Editing an antibody Fv against a Vibrio transcriptional regulator

The target was a helix-turn-helix transcriptional regulator from Vibrio parahaemolyticus.

Target sequence: MELSKPTKLLATGKVLELLGVSRSSLDKLGQDGKFPKPLRVVKNRNSWPDSEVRMMILVFSSDASDDVIKSKVKEIEEARKGLI

Starting Fv, numbered sequentially along each chain: VH: EVQLQQSGAEIVRSGASVKLSCAASGFTITLYLMHWVKQRPEQGLEWIGWIFAGEDVTAYAPKFQGKATMTADTSSNTAYLQLSRLTSEDTAVYFCNGRRYLPSGNLKDYWGQGTTLTVSS VL: DVLMTQTPLSLPVSLGDQASISCRSSQSLLHSDGNSYLEWYLQKPGQSPKLLIYKASNRFSGVPDRFSGSGSGTDFTLKISRVEAEDLGVYYCFQKSGSNQTFGGGTKLEIK

The two are predicted to dock like this:
Amino acid sequence: MELSKPTKLLATGKVLELLGVSRSSLDKLGQDGKFPKPLRVVKNRNSWPDSEVRMMILVFSSDASDDVIKSKVKEIEEARKGLI
Amino acid sequence: EVQLQQSGAEIVRSGASVKLSCAASGFTITLYLMHWVKQRPEQGLEWIGWIFAGEDVTAYAPKFQGKATMTADTSSNTAYLQLSRLTSEDTAVYFCNGRRYLPSGNLKDYWGQGTTLTVSS
Amino acid sequence: DVLMTQTPLSLPVSLGDQASISCRSSQSLLHSDGNSYLEWYLQKPGQSPKLLIYKASNRFSGVPDRFSGSGSGTDFTLKISRVEAEDLGVYYCFQKSGSNQTFGGGTKLEIK
């Protein structure tokens, strides 16, 4: 039983607030592979699991190199494939 | 504005434990790495570790594993450092430090005023 | 553990002098992204440390441009172009390249 905490999906606006960045900065992070791609649970609405957003805040704040940041993003996105 | 307010000086007997606090205002500690740093009298700085309360993740310097325990209370926005089995070598000033990189590359870095711990025999 | 060695231990100066402080790590701090994860701090008497430089050469917000950091890999230098009275205190380098983070032993900048 790996998931003991509820997962909350965050809309773009909340993610921008938590990261402290502009929309264009978030888009560039995604383009550069430095932030997970959004989920499209609802058509035309981007969302992110809250734990992924907090994990990225941790990684950015750990003085992680770009290679580590990008590797963590790939790890996060690969873990999504294990979900139905 | 932003402030890390650390608890007051402590005098504690050898062999006991103590819990030091670092209360944050002006930012939410669940979004920051909260570091702890030790400075013995007239000596340099030693990194103890960090806690990220947002995901309940910690890292400790090997020297402090088993000696120090970092926790946080998100409802009071306060980080804690517990030190066990105190000896005279634990007599020091202990600083907390809140640190965060924004994805833009901007760095936030805030320090508490320090707490003096004196371990008496 | 990465050992950080600072020289000199004490650096007497006159106000207005240029000052240079060295820090050497026992292992390379250079990562594949081209950055060296080395910081410089100033601690004035009775105060907490204050960040000056991060990633070897980036000045932290509010730090005067008379402070500059340089170096890569294992050898790093902090320079102060014109020492002012507020710059006196103990300077520490600090490495963050691995899971264990370590300070140098400190360099005391003081008046001759």

All structures and outcomes here are a model's predictions, and none was verified by measurement.

So, the heavy P103L variant versus the starting design: it was predicted to bind far more weakly. The proline, in CDR-H3, had rested against a hydrophobic patch of target L19, V21, L29 and F60, and with leucine the model could not place the antibody reliably. Leucine is hydrophobic too, so the ring's compact shape or its restraint on the loop probably mattered.

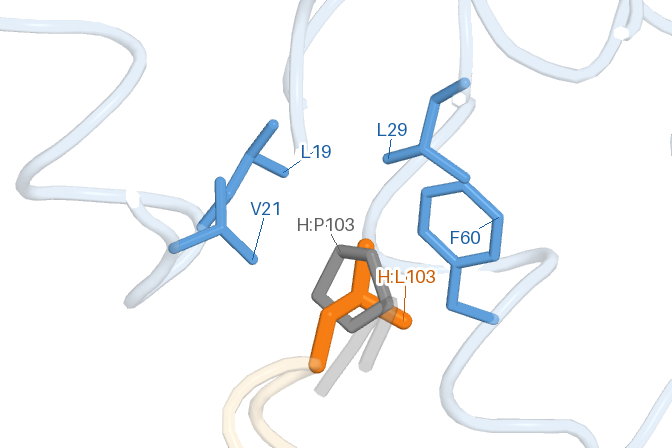
Heavy P103L, with the old side chain in gray, the new one in orange, and target L19, V21, L29 and F60 in blue. Only one of the repeated predictions is pictured each time, with dashes for its possible hydrogen bonds; the description keeps to bonds found in a majority of the models.

Our model estimated that heavy R100E greatly diminished binding. This CDR-H3 arginine had hydrogen bonded to the backbone of target L18 and L19. Glutamate cannot donate such bonds to carbonyl oxygens, which may be why no dependable complex emerged.

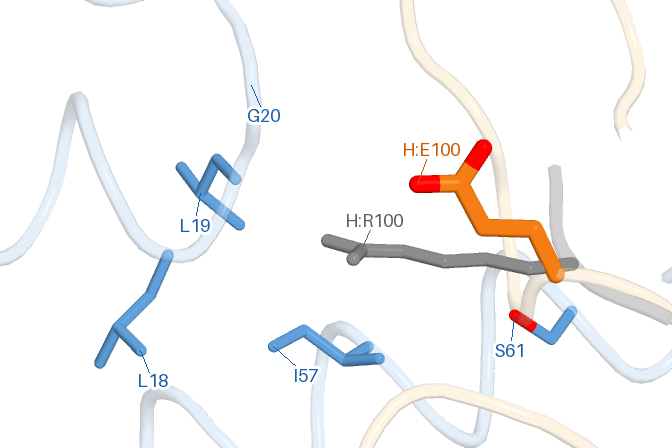
Heavy R100E, laid onto the earlier design's pose, with target L18, L19, G20, I57 and S61.

As a variant of the running best, still the starting design, heavy P103I was a much weaker predicted binder. The proline's fit against the hydrophobic patch again gave way to an uncertain binding mode. With isoleucine faring like leucine, greasiness alone seemed insufficient here.

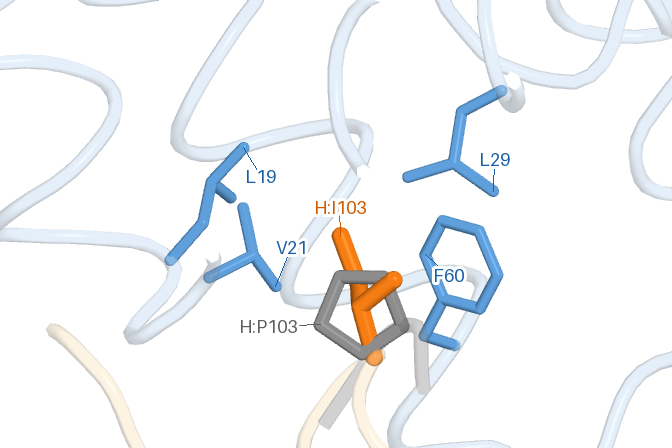
Heavy P103I beside target L19, V21, L29 and F60.

As a result of heavy Y101N, predicted affinity was gained, and this variant became the running best. The CDR-H3 tyrosine had lain against target F60, S61 and D63. Asparagine gave up that packing but kept the backbone hydrogen bond to target S61 and the hydrogen bond to target D63. Meanwhile, light H31 gained a hydrogen bond to target S65, and light D33 met target D66. The smaller side chain may have let the light chain settle closer.

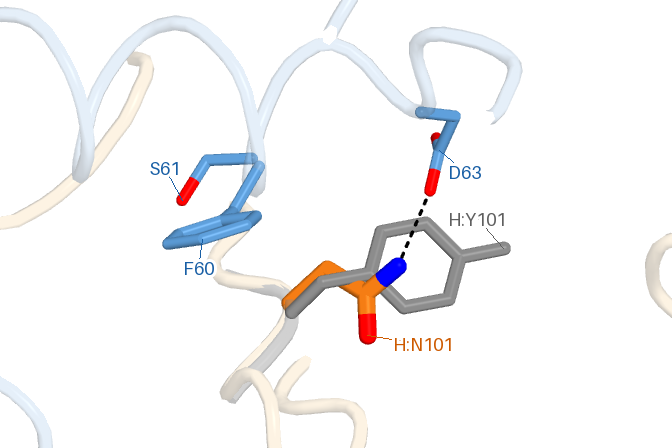
Heavy Y101N with target F60, S61 and D63.

Honestly, the light K96R mutant looked like a wash in the predictions, so lysine stayed. Either residue at this CDR-L3 position formed a salt bridge with target D63. Arginine added some packing there, but hydrogen bonds from heavy N101 to target D63 and light H31 to target S65 disappeared, perhaps cancelling any benefit.

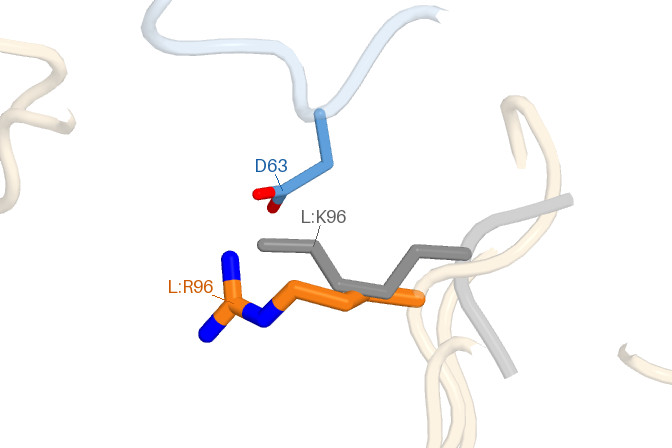
Light K96R next to target D63.

So, heavy R100G + heavy L102Q versus the running best: the variant was expected to bind far more weakly. The arginine had bonded to the backbone of target L18, while the neighboring leucine only grazed target L19. The variant had no trustworthy placement. Losing that bond and loosening the loop with glycine is a plausible cause, though neither edit was tested alone.

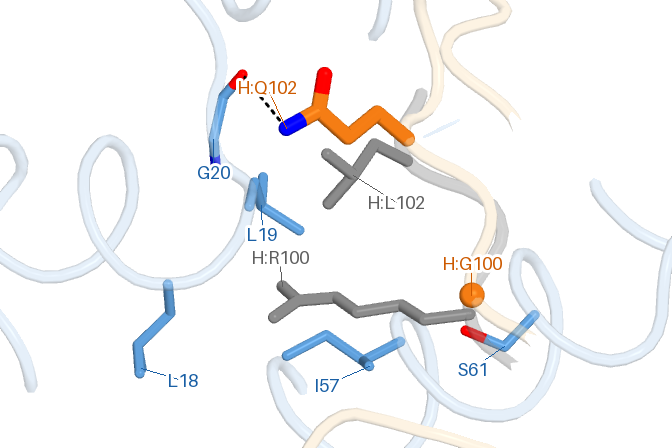
Heavy R100G + heavy L102Q with target L18, L19, G20, I57 and S61.

Our model estimated that light Y37L greatly boosted binding, and the edit was carried forward. This CDR-L1 tyrosine had contacted target D63 and S65, whereas leucine kept only the former. Heavy N101 gained packing against target S61, although light H31 and light D33 lost hydrogen bonds. Trimming the ring may have eased crowding, but the contacts did not explain so large a gain.

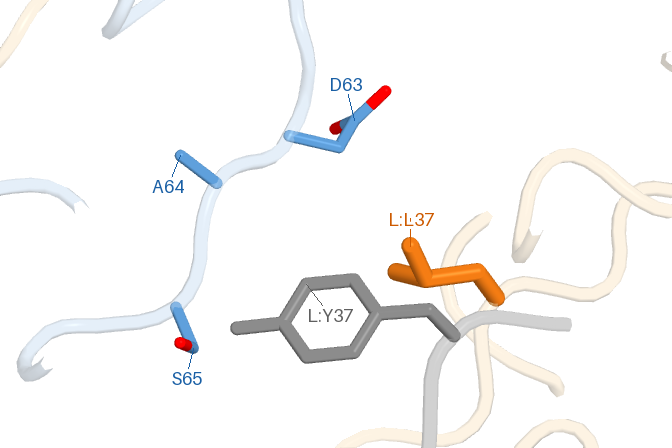
Light Y37L beside target D63, A64 and S65.

As a variant of the running best, heavy R100H was a weaker binder in the model. Arginine's bond to the target L18 backbone vanished, and histidine merely brushed target L18, I57 and S61. Heavy N101 also lost its bond to the target F60 backbone, and new packing elsewhere did not compensate. Histidine was probably too short to stand in as the donor.

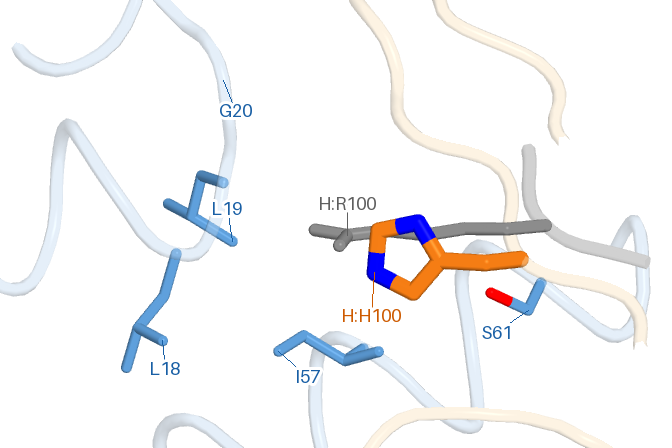
Heavy R100H with target L18, L19, G20, I57 and S61.

As a result of heavy L31A, computed affinity was lost. The CDR-H1 leucine had leaned on target L18, while alanine hardly reached target I57. The hydrogen bond from light S32 to target D67 went too. A methyl group was likely too small to cover this hydrophobic surface.

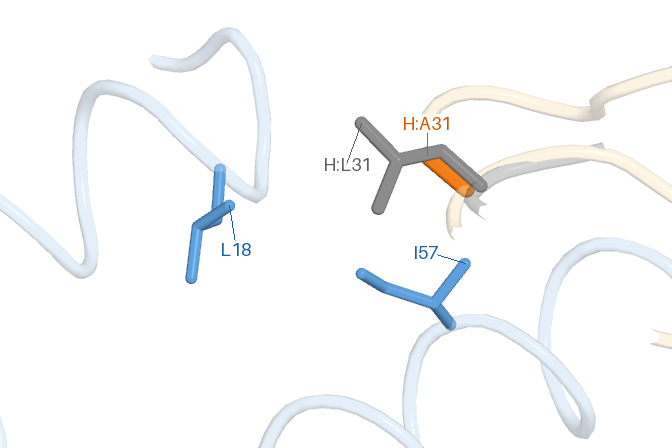
Heavy L31A near target L18 and I57.

Honestly, heavy T28D + light H31D looked like an improvement in predicted binding, and both edits joined the running best. Heavy position 28, in CDR-H1, had no lasting target contact before or after. Light position 31, in CDR-L1, went from skimming target D63 and S65 to sitting against S65. New hydrogen bonds linked light S32 to target S65, heavy T30 to target R54, and heavy R100 to the target L19 backbone. Target R54, however, lost its bond to heavy G54 and its salt bridge with heavy E55. Since the edits came together, neither could be credited alone.

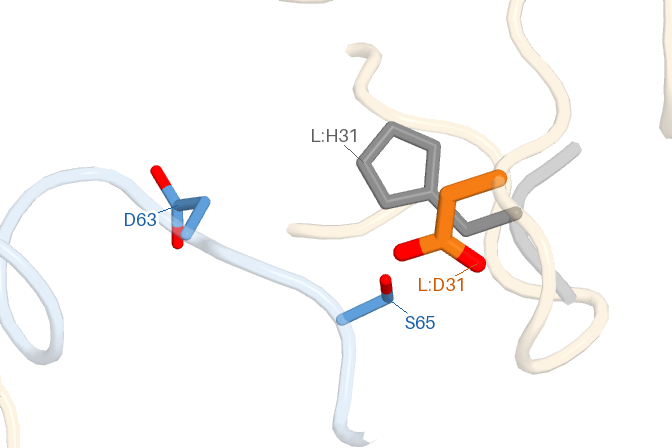
Light H31D with target D63 and S65.

So, the heavy R99D variant versus the running best: it was predicted to bind more weakly. The CDR-H3 arginine had formed a salt bridge with target D63, whereas aspartate made only glancing contact with target S61. Heavy R100 and heavy N101 also lost their bonds to the backbone of target L18, L19 and F60. The reversal probably removed a useful countercharge and shifted the loop.

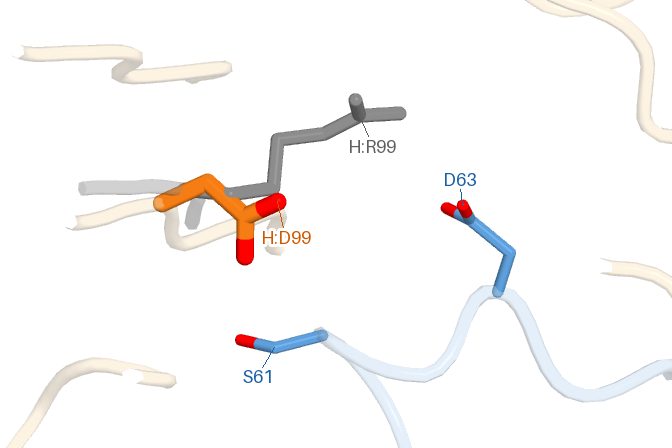
Heavy R99D near target S61 and D63.

Our model estimated that heavy F52M diminished binding. The CDR-H2 ring had covered R54, I57 and L58 on a target helix. Methionine touched target M55 and L58 instead, and heavy V57 lost its hold on target L58. A flexible chain seemed a poor substitute for a broad, flat ring.

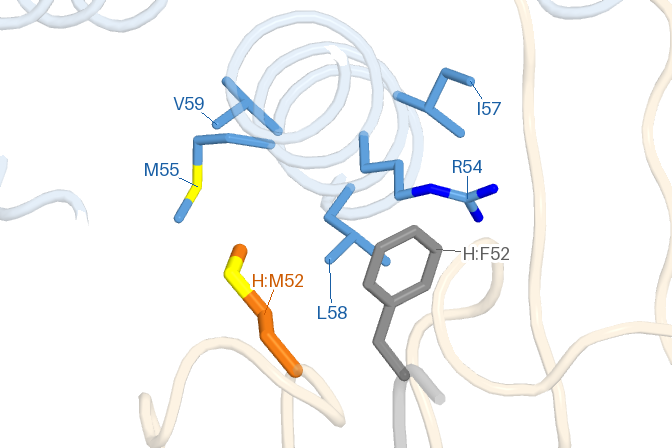
Heavy F52M with target R54, M55, I57, L58 and V59.

As a variant of the running best, heavy N101D was a weaker predicted binder. Aspartate still bonded through its backbone to target S61, but lost asparagine's hydrogen bonds to target D63 and the target F60 backbone. The side chains are similar in size, so the likely problem was trading an amide donor for a negative charge beside target D63.

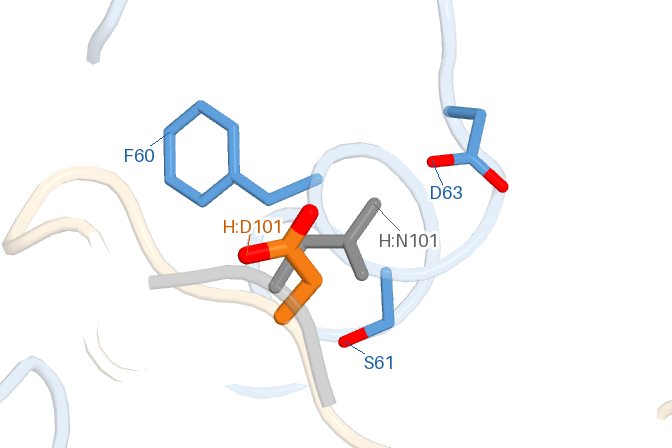
Heavy N101D beside target F60, S61 and D63.

As a result of heavy F52D, a great deal of modelled affinity was lost. Of the ring's partners, aspartate retained target L58 but not R54 or I57, and heavy V57 again came off target L58. Burying a charge against hydrophobic surface is costly, which could explain a larger drop than with methionine.

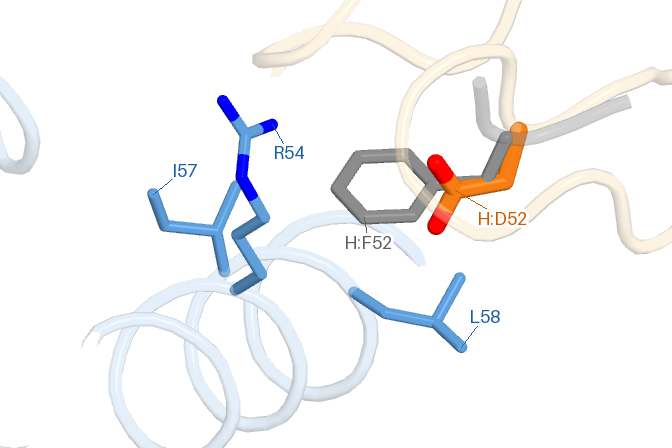
Heavy F52D with target R54, I57 and L58.

Honestly, the heavy L31I mutant looked like a wash for predicted binding, and leucine stayed. Isoleucine exchanged contact with target L18 for contact with target I57. Taken with the alanine result, this suggested that hydrophobic bulk mattered more here than the exact partner.

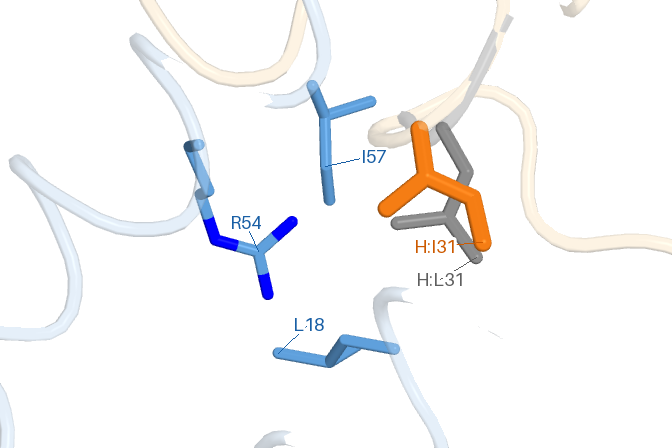
Heavy L31I near target L18, R54 and I57.

The overall best design carried heavy T28D + heavy Y101N + light H31D + light Y37L. It had a confidently modelled interface and was predicted to bind far better than the start.

Final sequence: VH: EVQLQQSGAEIVRSGASVKLSCAASGFDITLYLMHWVKQRPEQGLEWIGWIFAGEDVTAYAPKFQGKATMTADTSSNTAYLQLSRLTSEDTAVYFCNGRRNLPSGNLKDYWGQGTTLTVSS VL: DVLMTQTPLSLPVSLGDQASISCRSSQSLLDSDGNSLLEWYLQKPGQSPKLLIYKASNRFSGVPDRFSGSGSGTDFTLKISRVEAEDLGVYYCFQKSGSNQTFGGGTKLEIK

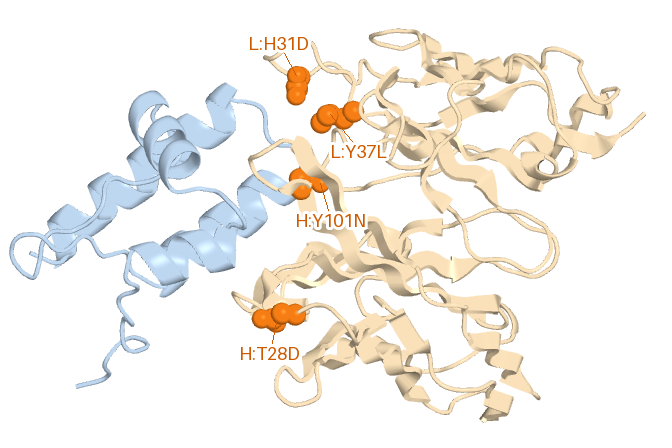
The whole final complex, with the target in pale blue, the binder in pale orange and side chains that differ from the start as orange spheres.

For this target, the predictions favored an interface built around CDR-H3: proline at heavy 103 on the patch around target V21, L29 and F60, arginine at heavy 100 to reach the target L18 and L19 backbone, and a small, neutral hydrogen bond donor, asparagine, at heavy 101. Target D63 was best served by positive partners, arginine at heavy 99 and either lysine or arginine at light 96.

Around that core, they favored an aromatic ring at heavy 52, a bulky aliphatic residue at heavy 31, leucine over tyrosine at light 37, and aspartates at heavy 28 and light 31, tested only as a pair. They argued against replacing heavy P103 with larger aliphatic residues, shortening heavy R100 or heavy L31, and putting acidic side chains at heavy 52, 99, 100 or 101.